Scientist: The target is a DUF3015 domain-containing protein from Shewanella, possibly just one domain of it. Its sequence is: MKHKLWLFGLFSLLIMGKLSAAPQELECVNYFSKLEKPTAQSQFETYTKVGECLKYLPTNRVLLKNIINTYKLIFQVNPSHYHLESFMPFYIENQLIVDEAVRDVVLDEAERQEFFLRLTTAKREFIEGNG

The binder is a nanobody, starting from: QVQLVESGGGSVQAGGSLRLSCAASGSPISYLVLAWFRQAPGKGREGVAVISRKPNYADAVKGRFTISQDNAKNTLYLQMNSLKPEDTAMYYCAARYYFGLRGLPFIAEGYAYWGQGTQVTVSS

This is the structural model for those sequences.
Amino acid sequence: MKHKLWLFGLFSLLIMGKLSAAPQELECVNYFSKLEKPTAQSQFETYTKVGECLKYLPTNRVLLKNIINTYKLIFQVNPSHYHLESFMPFYIENQLIVDEAVRDVVLDEAERQEFFLRLTTAKREFIEGNG
Amino acid sequence: QVQLVESGGGSVQAGGSLRLSCAASGSPISYLVLAWFRQAPGKGREGVAVISRKPNYADAVKGRFTISQDNAKNTLYLQMNSLKPEDTAMYYCAARYYFGLRGLPFIAEGYAYWGQGTQVTVSS
């Protein structure tokens, strides 16, 4: 079911890795400032872009909040937490900062509790998995 | 953009050892899945070792090669012991972010960032 999407994302990642410079902080900020409903393709591109932008998150809380908002939008159309895998290296080391950002962005209590459940589940699977 | 630079290649007699290094910049390597690939003349590029959370090795090198990383130095290593002539190849450091490739750690197409390679030559 996801093989075409997975293979397409691999191809896109390889092309970007060979042809583009490392993402600048502004490029990350601009990418995640969008508030559009995600498609399957944009969800996969988000997967890759989050990984590229992790290095800016300790000092750029606007970017962190925008990434959290992007996941909020994805979760409205996709019941899976697989999109969180690329975020897990940051989350594992920065749980307090991320939890604060989730509280700031996801204002509805029920939705926020669901978001935390997805983070906790993704973290457990990330730690238990061999990637 | 992640940049990778290999070093430590060279010529060695069979039974010898070499240690390859891969210096990374542009991202903490703790955010990455890291791998060594190799390509012998006239052959395709093949996976040697991958470290994501735990090391994983191609069968041909198990027990002889050790992949490791030093996050403080942002450097990936490959310790190669008991080298054989068939280990002769160009060795490449490769990296990717964590996503969607859990079942295919040795597939070169899954890696977005590559070094230029370092030659390893093992003579009898």

Where does it sit?

Colleague: On helices carrying target Phe44 to Lys55, Tyr82 to Phe90 and Glu125 to Glu128, and on the tail, Gly129 to Gly131. The structures and every effect on binding are computational predictions, not measurements.

Numbering is sequential along each chain, with no antibody scheme. In the binder's CDR1, the Gly26 backbone hydrogen-bonds to target Lys55, beside the patch Tyr31 covers. CDR2 meets target Phe126 and the tail, while CDR3 lays binder residues 97 to 100 across the helices.

Scientist: The first trial combines binder substitutions Ser30Tyr, Tyr31Ile, Arg102Lys and Leu104Phe. What happens?

Colleague: It ranks far lower than the start, which remains the incumbent, our best design so far. Tyr31 originally rests against target Leu54, Lys55 and Pro89, whereas the other three make little or no contact. The variant cannot be placed reliably. Losing that ring is a plausible cause, but four substitutions share the blame.

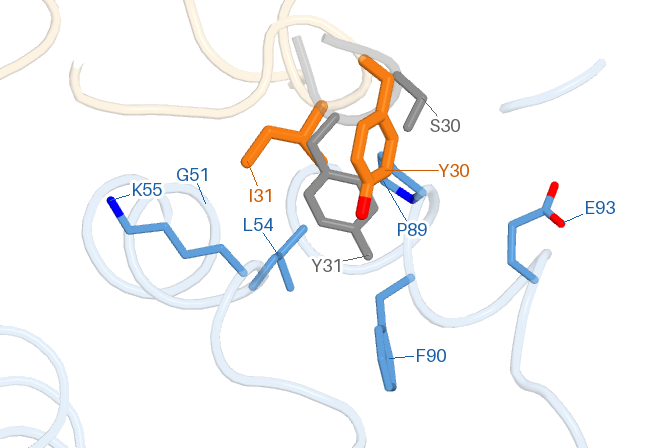
Tyr31Ile and Ser30Tyr, with old side chains gray, new ones orange, and target residues including Leu54, Lys55 and Pro89 blue. The close-ups each come from a single predicted structure, whose polar contacts are dashed; the text goes by what most predictions agree on, which may be fewer bonds.

Scientist: What about Ser52Phe, in CDR2?

Colleague: A large predicted loss. The serine nestles against target Gly131 and hydrogen-bonds to its backbone. Phenylalanine gives no convincing complex, perhaps because it lacks the hydroxyl and needs much more room.

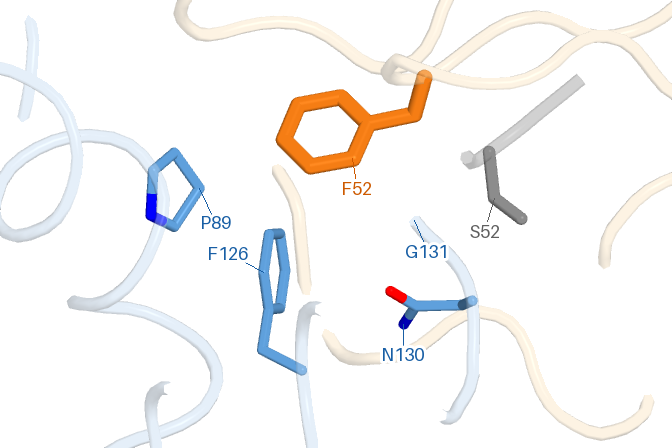
Ser52Phe near target Phe126, Asn130 and Gly131.

Scientist: And Phe99Ile, in CDR3?

Colleague: The predicted effect is positive, and this becomes the incumbent. Phenylalanine leans on target Tyr47, whereas isoleucine meets Phe44. The binder shifts, and its Arg53 gains a salt bridge to target Glu85. A smaller, branched side chain may let the loop settle differently while keeping hydrophobic contact.

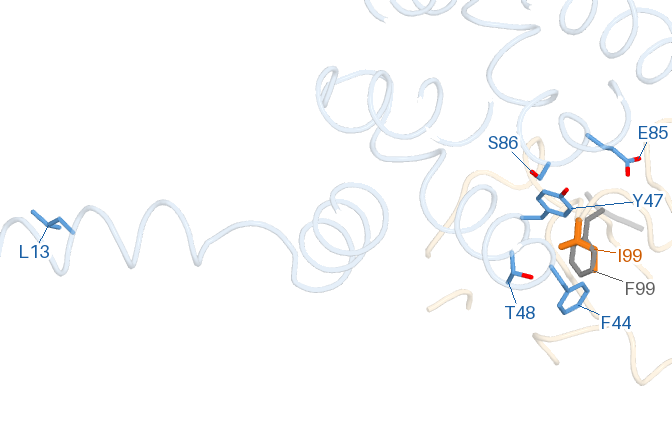
Phe99Ile among target Phe44, Tyr47 and Thr48.

Scientist: With Ile99 carried forward, what does Leu101Phe do?

Colleague: It ranks about the same and is not kept. This CDR3 leucine has no consistent partner, and the ring only grazes target Tyr82 and Glu85, apparently too lightly to matter.

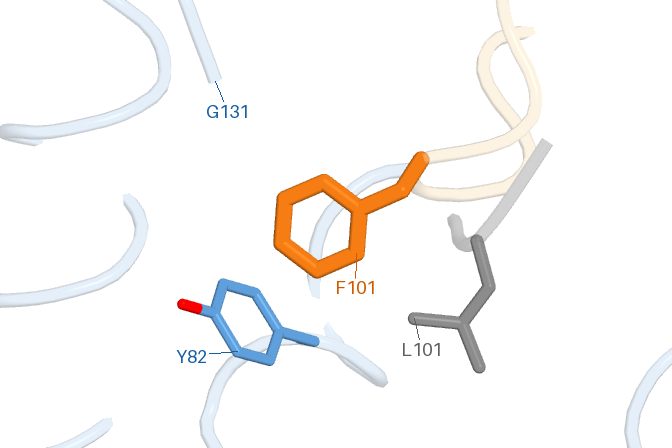
Leu101Phe near target Tyr82 and Gly131.

Scientist: How does Tyr31Trp fare?

Colleague: It is predicted to diminish binding sharply. Tyrosine's fit against target Leu54, Lys55 and Pro89 gives way to an uncertain placement. Being aromatic seems insufficient here: the larger ring system may not fit, or the hydroxyl may matter.

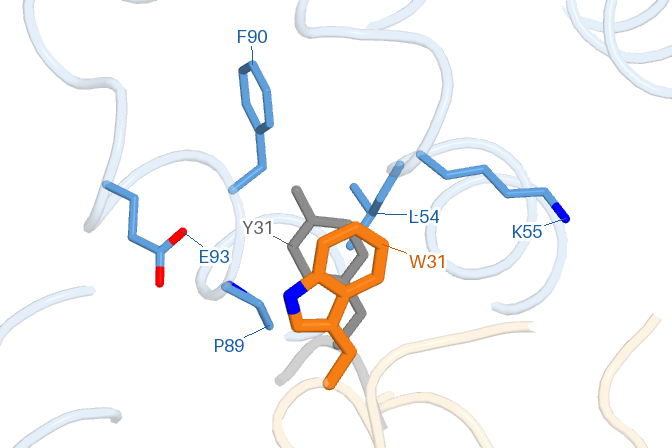
Tyr31Trp beside target Leu54, Lys55 and Pro89.

Scientist: Suppose Tyr31Phe, Arg53Met, Leu101Arg and Tyr113Asn come together.

Colleague: That variant is far less likely to bind, by the model. No dependable arrangement emerges. Position 31 loses its hydroxyl, and methionine cannot reproduce Arg53's salt bridge to target Glu85. Either could contribute, though the changes at the peripheral Leu101 and Tyr113 cannot be excluded.

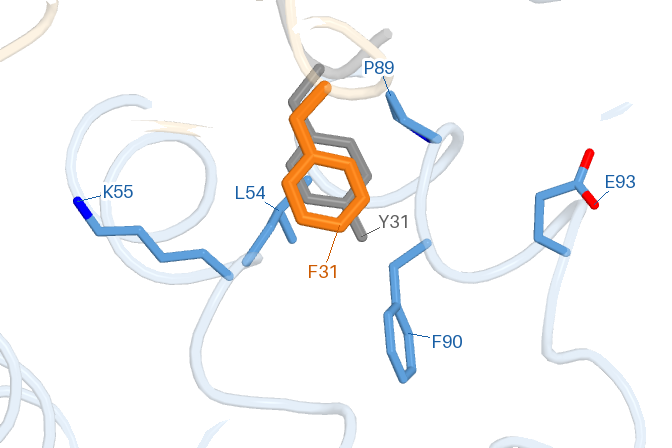
Tyr31Phe with target Leu54, Lys55 and Pro89.

Scientist: What of Gly26Pro, Pro28Ile, Ser30Asn and Ile99His?

Colleague: The predicted effect is strongly negative, with no trustworthy complex. Proline could distort the backbone that bonds to target Lys55, and histidine puts a polar ring where isoleucine meets target Phe44. Binder Pro28 and Ser30 make only glancing contacts beforehand. The individual effects cannot be separated.

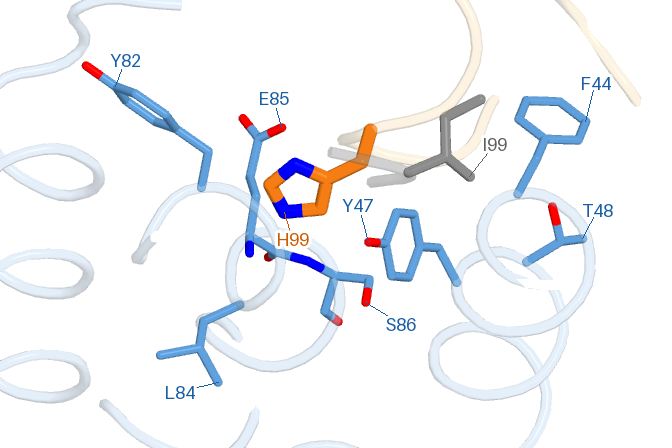
Ile99His, overlaid on the earlier pose, near target Phe44, Tyr47 and Thr48.

Scientist: Does Lys54Arg in CDR2 change anything?

Colleague: The ranking is essentially unchanged, so lysine stays. It brushes target Gly129, while arginine hydrogen-bonds to the backbone of target Glu128. Meanwhile binder Ile99 loses its contact with target Phe44, so gain and loss may cancel.

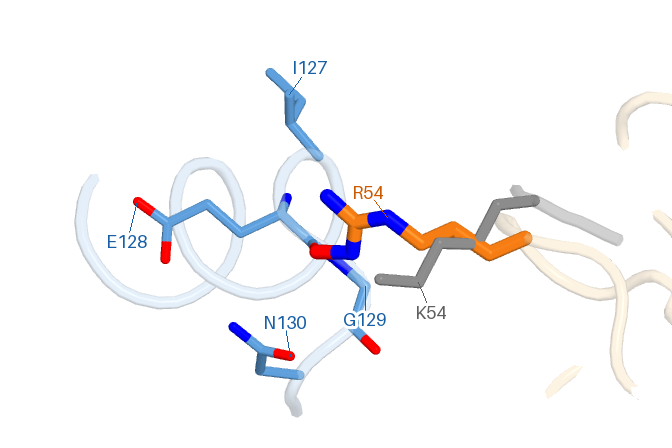
Lys54Arg beside target Glu128, Gly129 and Asn130.

Scientist: How about Ser30Thr, Tyr97His, Tyr98Asn and Tyr113His?

Colleague: Together they rank far lower. In the incumbent, Tyr97 covers target Gly51 and Glu52, and Tyr98 lies against target Glu85, Pro89 and Phe126; the other two positions hardly engage. The variant has no clear placement, possibly because smaller polar side chains cannot replace those broad rings.

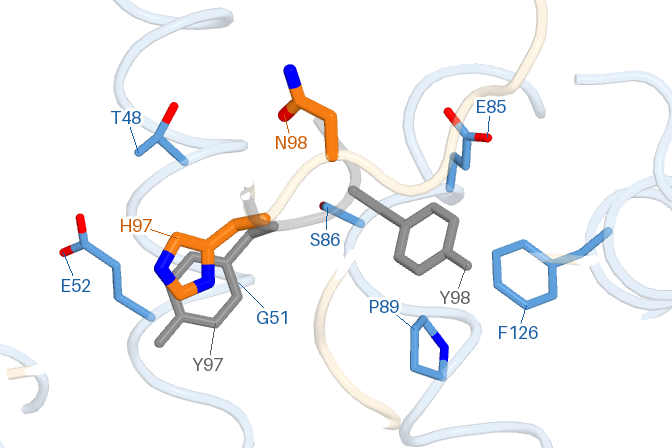
Tyr98Asn and Tyr97His, overlaid on the earlier pose, near target Gly51, Glu52, Pro89 and Phe126.

Scientist: And Ser27Arg, in CDR1?

Colleague: The predicted loss is large. Serine has no stable contact with the target, yet arginine leaves the complex unresolved. The contacts do not explain this, although repulsion from nearby target Lys55 is conceivable.

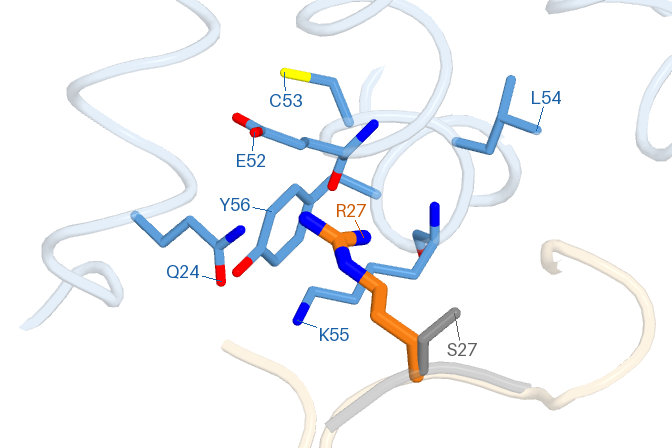
Ser27Arg, overlaid on the earlier pose, near target Glu52, Lys55 and Tyr56.

Scientist: What does Arg102Lys do by itself?

Colleague: Its predicted effect is neutral, and arginine stays. In this incumbent, the CDR3 arginine has no lasting partner. Lysine forms a salt bridge with target Glu85 and touches Gly131, while binder Leu101 reaches target Phe44. Extra contacts do not guarantee a higher rank.

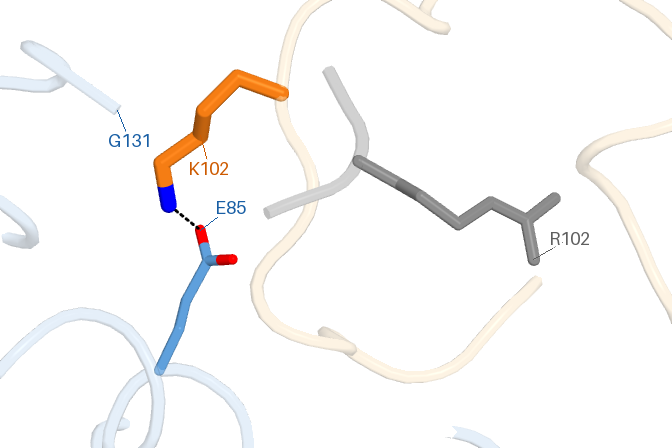
Arg102Lys near target Glu85 and Gly131, with the old binder overlaid on the new pose.

Scientist: What happens with Tyr97Pro, Tyr98Ala, Gly100Glu and Arg102Ser?

Colleague: They are predicted to diminish binding greatly, and no reliable pose remains. Both tyrosine rings are removed from the helices. Gly100, whose backbone hydrogen-bonds to target Glu85, becomes an acid that could repel that partner, and proline may also bend the loop. Any of these could be responsible.

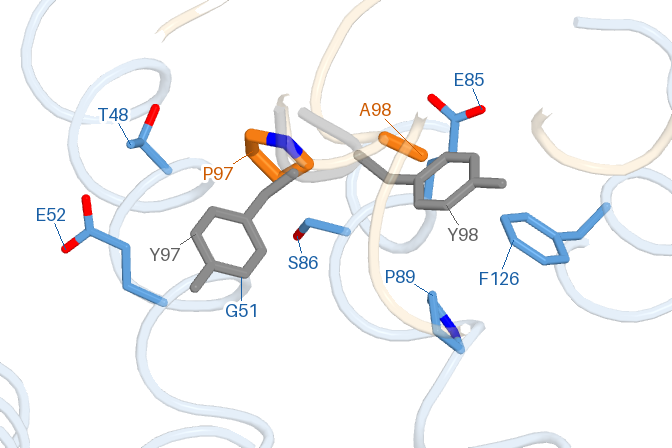
Tyr98Ala and Tyr97Pro, overlaid on the earlier pose, near target Gly51, Glu85, Pro89 and Phe126.

Scientist: And with Gly26Trp, Asn56Arg, Leu101Phe and Pro105Leu?

Colleague: A large predicted gain, so all four join Ile99 in the new incumbent. Trp26 keeps the backbone bond to target Lys55. Two previously unengaged positions find partners: Arg56 hydrogen-bonds to the backbone of target Gly129, and Phe101 rests on target Phe44. Leu105, like the proline, makes no regular contact.

Binder Arg53 also trades its salt bridge for hydrogen bonds to the backbone of target Asn130 and Gly131, and binder Lys54 bonds to Asn130. Long hydrogen-bond donors plausibly suit the tail's exposed oxygens. No single substitution earns the credit, and Leu101Phe alone makes no difference to the rank.

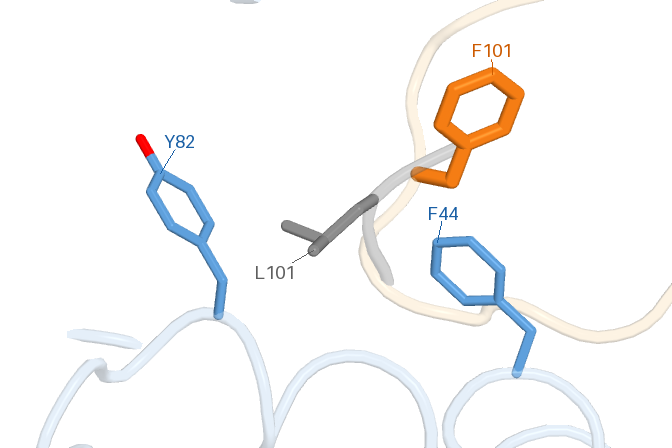
Leu101Phe with target Phe44 and Tyr82.

Scientist: From that incumbent, what does Arg102Gly do?

Colleague: It ranks much lower. Arg102 by now lies against target Tyr82, Glu85 and Gly131, with a salt bridge to Glu85, and glycine keeps none of this. Binder Arg53 regains its own bridge to Glu85, but it and Lys54 lose contacts with the tail. Arg102 may therefore help hold CDR2 in position too.

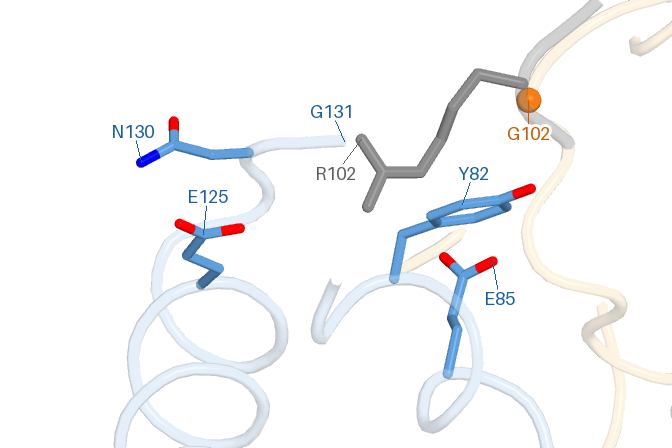
Arg102Gly near target Tyr82, Glu85 and Gly131.

Scientist: How does Ser30Asp compare?

Colleague: By the model, it is much less likely to bind. This CDR1 serine only skims target Pro89, yet aspartate yields no credible placement. Lost packing hardly explains that; the new negative charge may be repelled by nearby target Glu93.

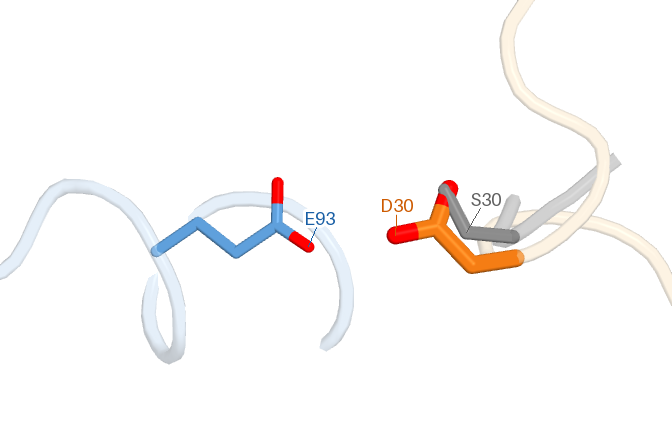
Ser30Asp, overlaid on the earlier pose, near target Glu93.

Scientist: What about Arg53Gly?

Colleague: The predicted effect is strongly negative. Arginine lies along target Phe126 and Gly129 and bonds to the tail's backbone, whereas glycine scarcely reaches Asn130. Binder Ser52 and Lys54 rearrange to make new bonds with that asparagine, and Phe101 leaves target Phe44. The new bonds apparently cannot replace arginine's combination of packing and hydrogen bonding.

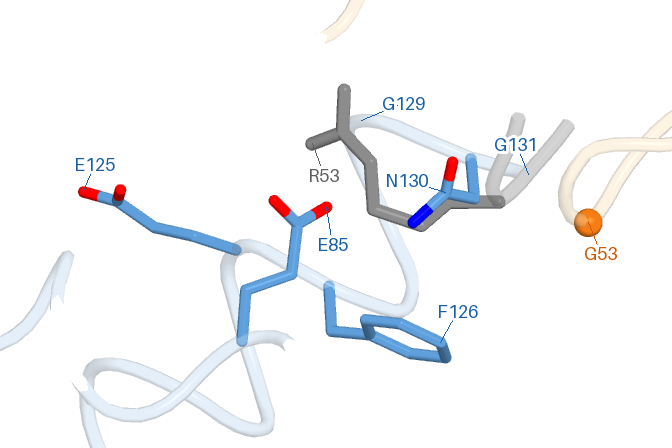
Arg53Gly beside target Phe126, Gly129, Asn130 and Gly131.

Scientist: And Tyr98Ile?

Colleague: It ranks far lower. Tyrosine spans target Glu85, Pro89 and Phe126, and with isoleucine the binder finds no definite position. This suggests that linking those helices takes tyrosine's reach or flat face, beyond mere hydrophobicity.

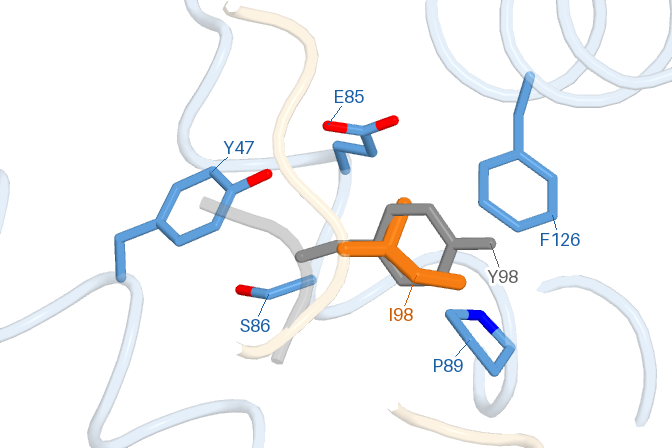
Tyr98Ile among target Glu85, Pro89 and Phe126.

Scientist: Which design ranks highest overall?

Colleague: The one carrying Gly26Trp, Asn56Arg, Phe99Ile, Leu101Phe and Pro105Leu. It ranks far above the start, with a confidently predicted interface. Its sequence is: QVQLVESGGGSVQAGGSLRLSCAASWSPISYLVLAWFRQAPGKGREGVAVISRKPRYADAVKGRFTISQDNAKNTLYLQMNSLKPEDTAMYYCAARYYIGFRGLLFIAEGYAYWGQGTQVTVSS

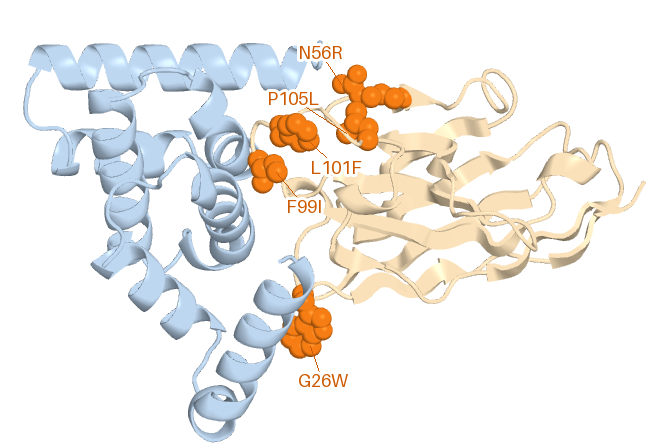
The final complex, with the target pale blue, the binder pale orange, and side chains that differ from the start as orange spheres.

Scientist: So what does this target want from a binder?

Colleague: On the helices, the predictions favor tyrosine at binder positions 31 and 98, and probably 97, which is only changed in combination. They favor isoleucine over phenylalanine at 99, against target Phe44, Tyr47 and Thr48, with hydrophobic Phe101 alongside. Target Glu85 is met by the backbone of binder Gly100 and a positive side chain at 102. At the target's tail, the favored arrangement has long, basic donors: binder Arg53, supported by Lys54 and Arg56.

The predictions argue against bulk at binder position 52, tryptophan at 31, isoleucine at 98, and trimming Arg53 or Arg102 to glycine. They also disfavor arginine at 27 and aspartate at 30, so even positions with little contact call for care when adding charge.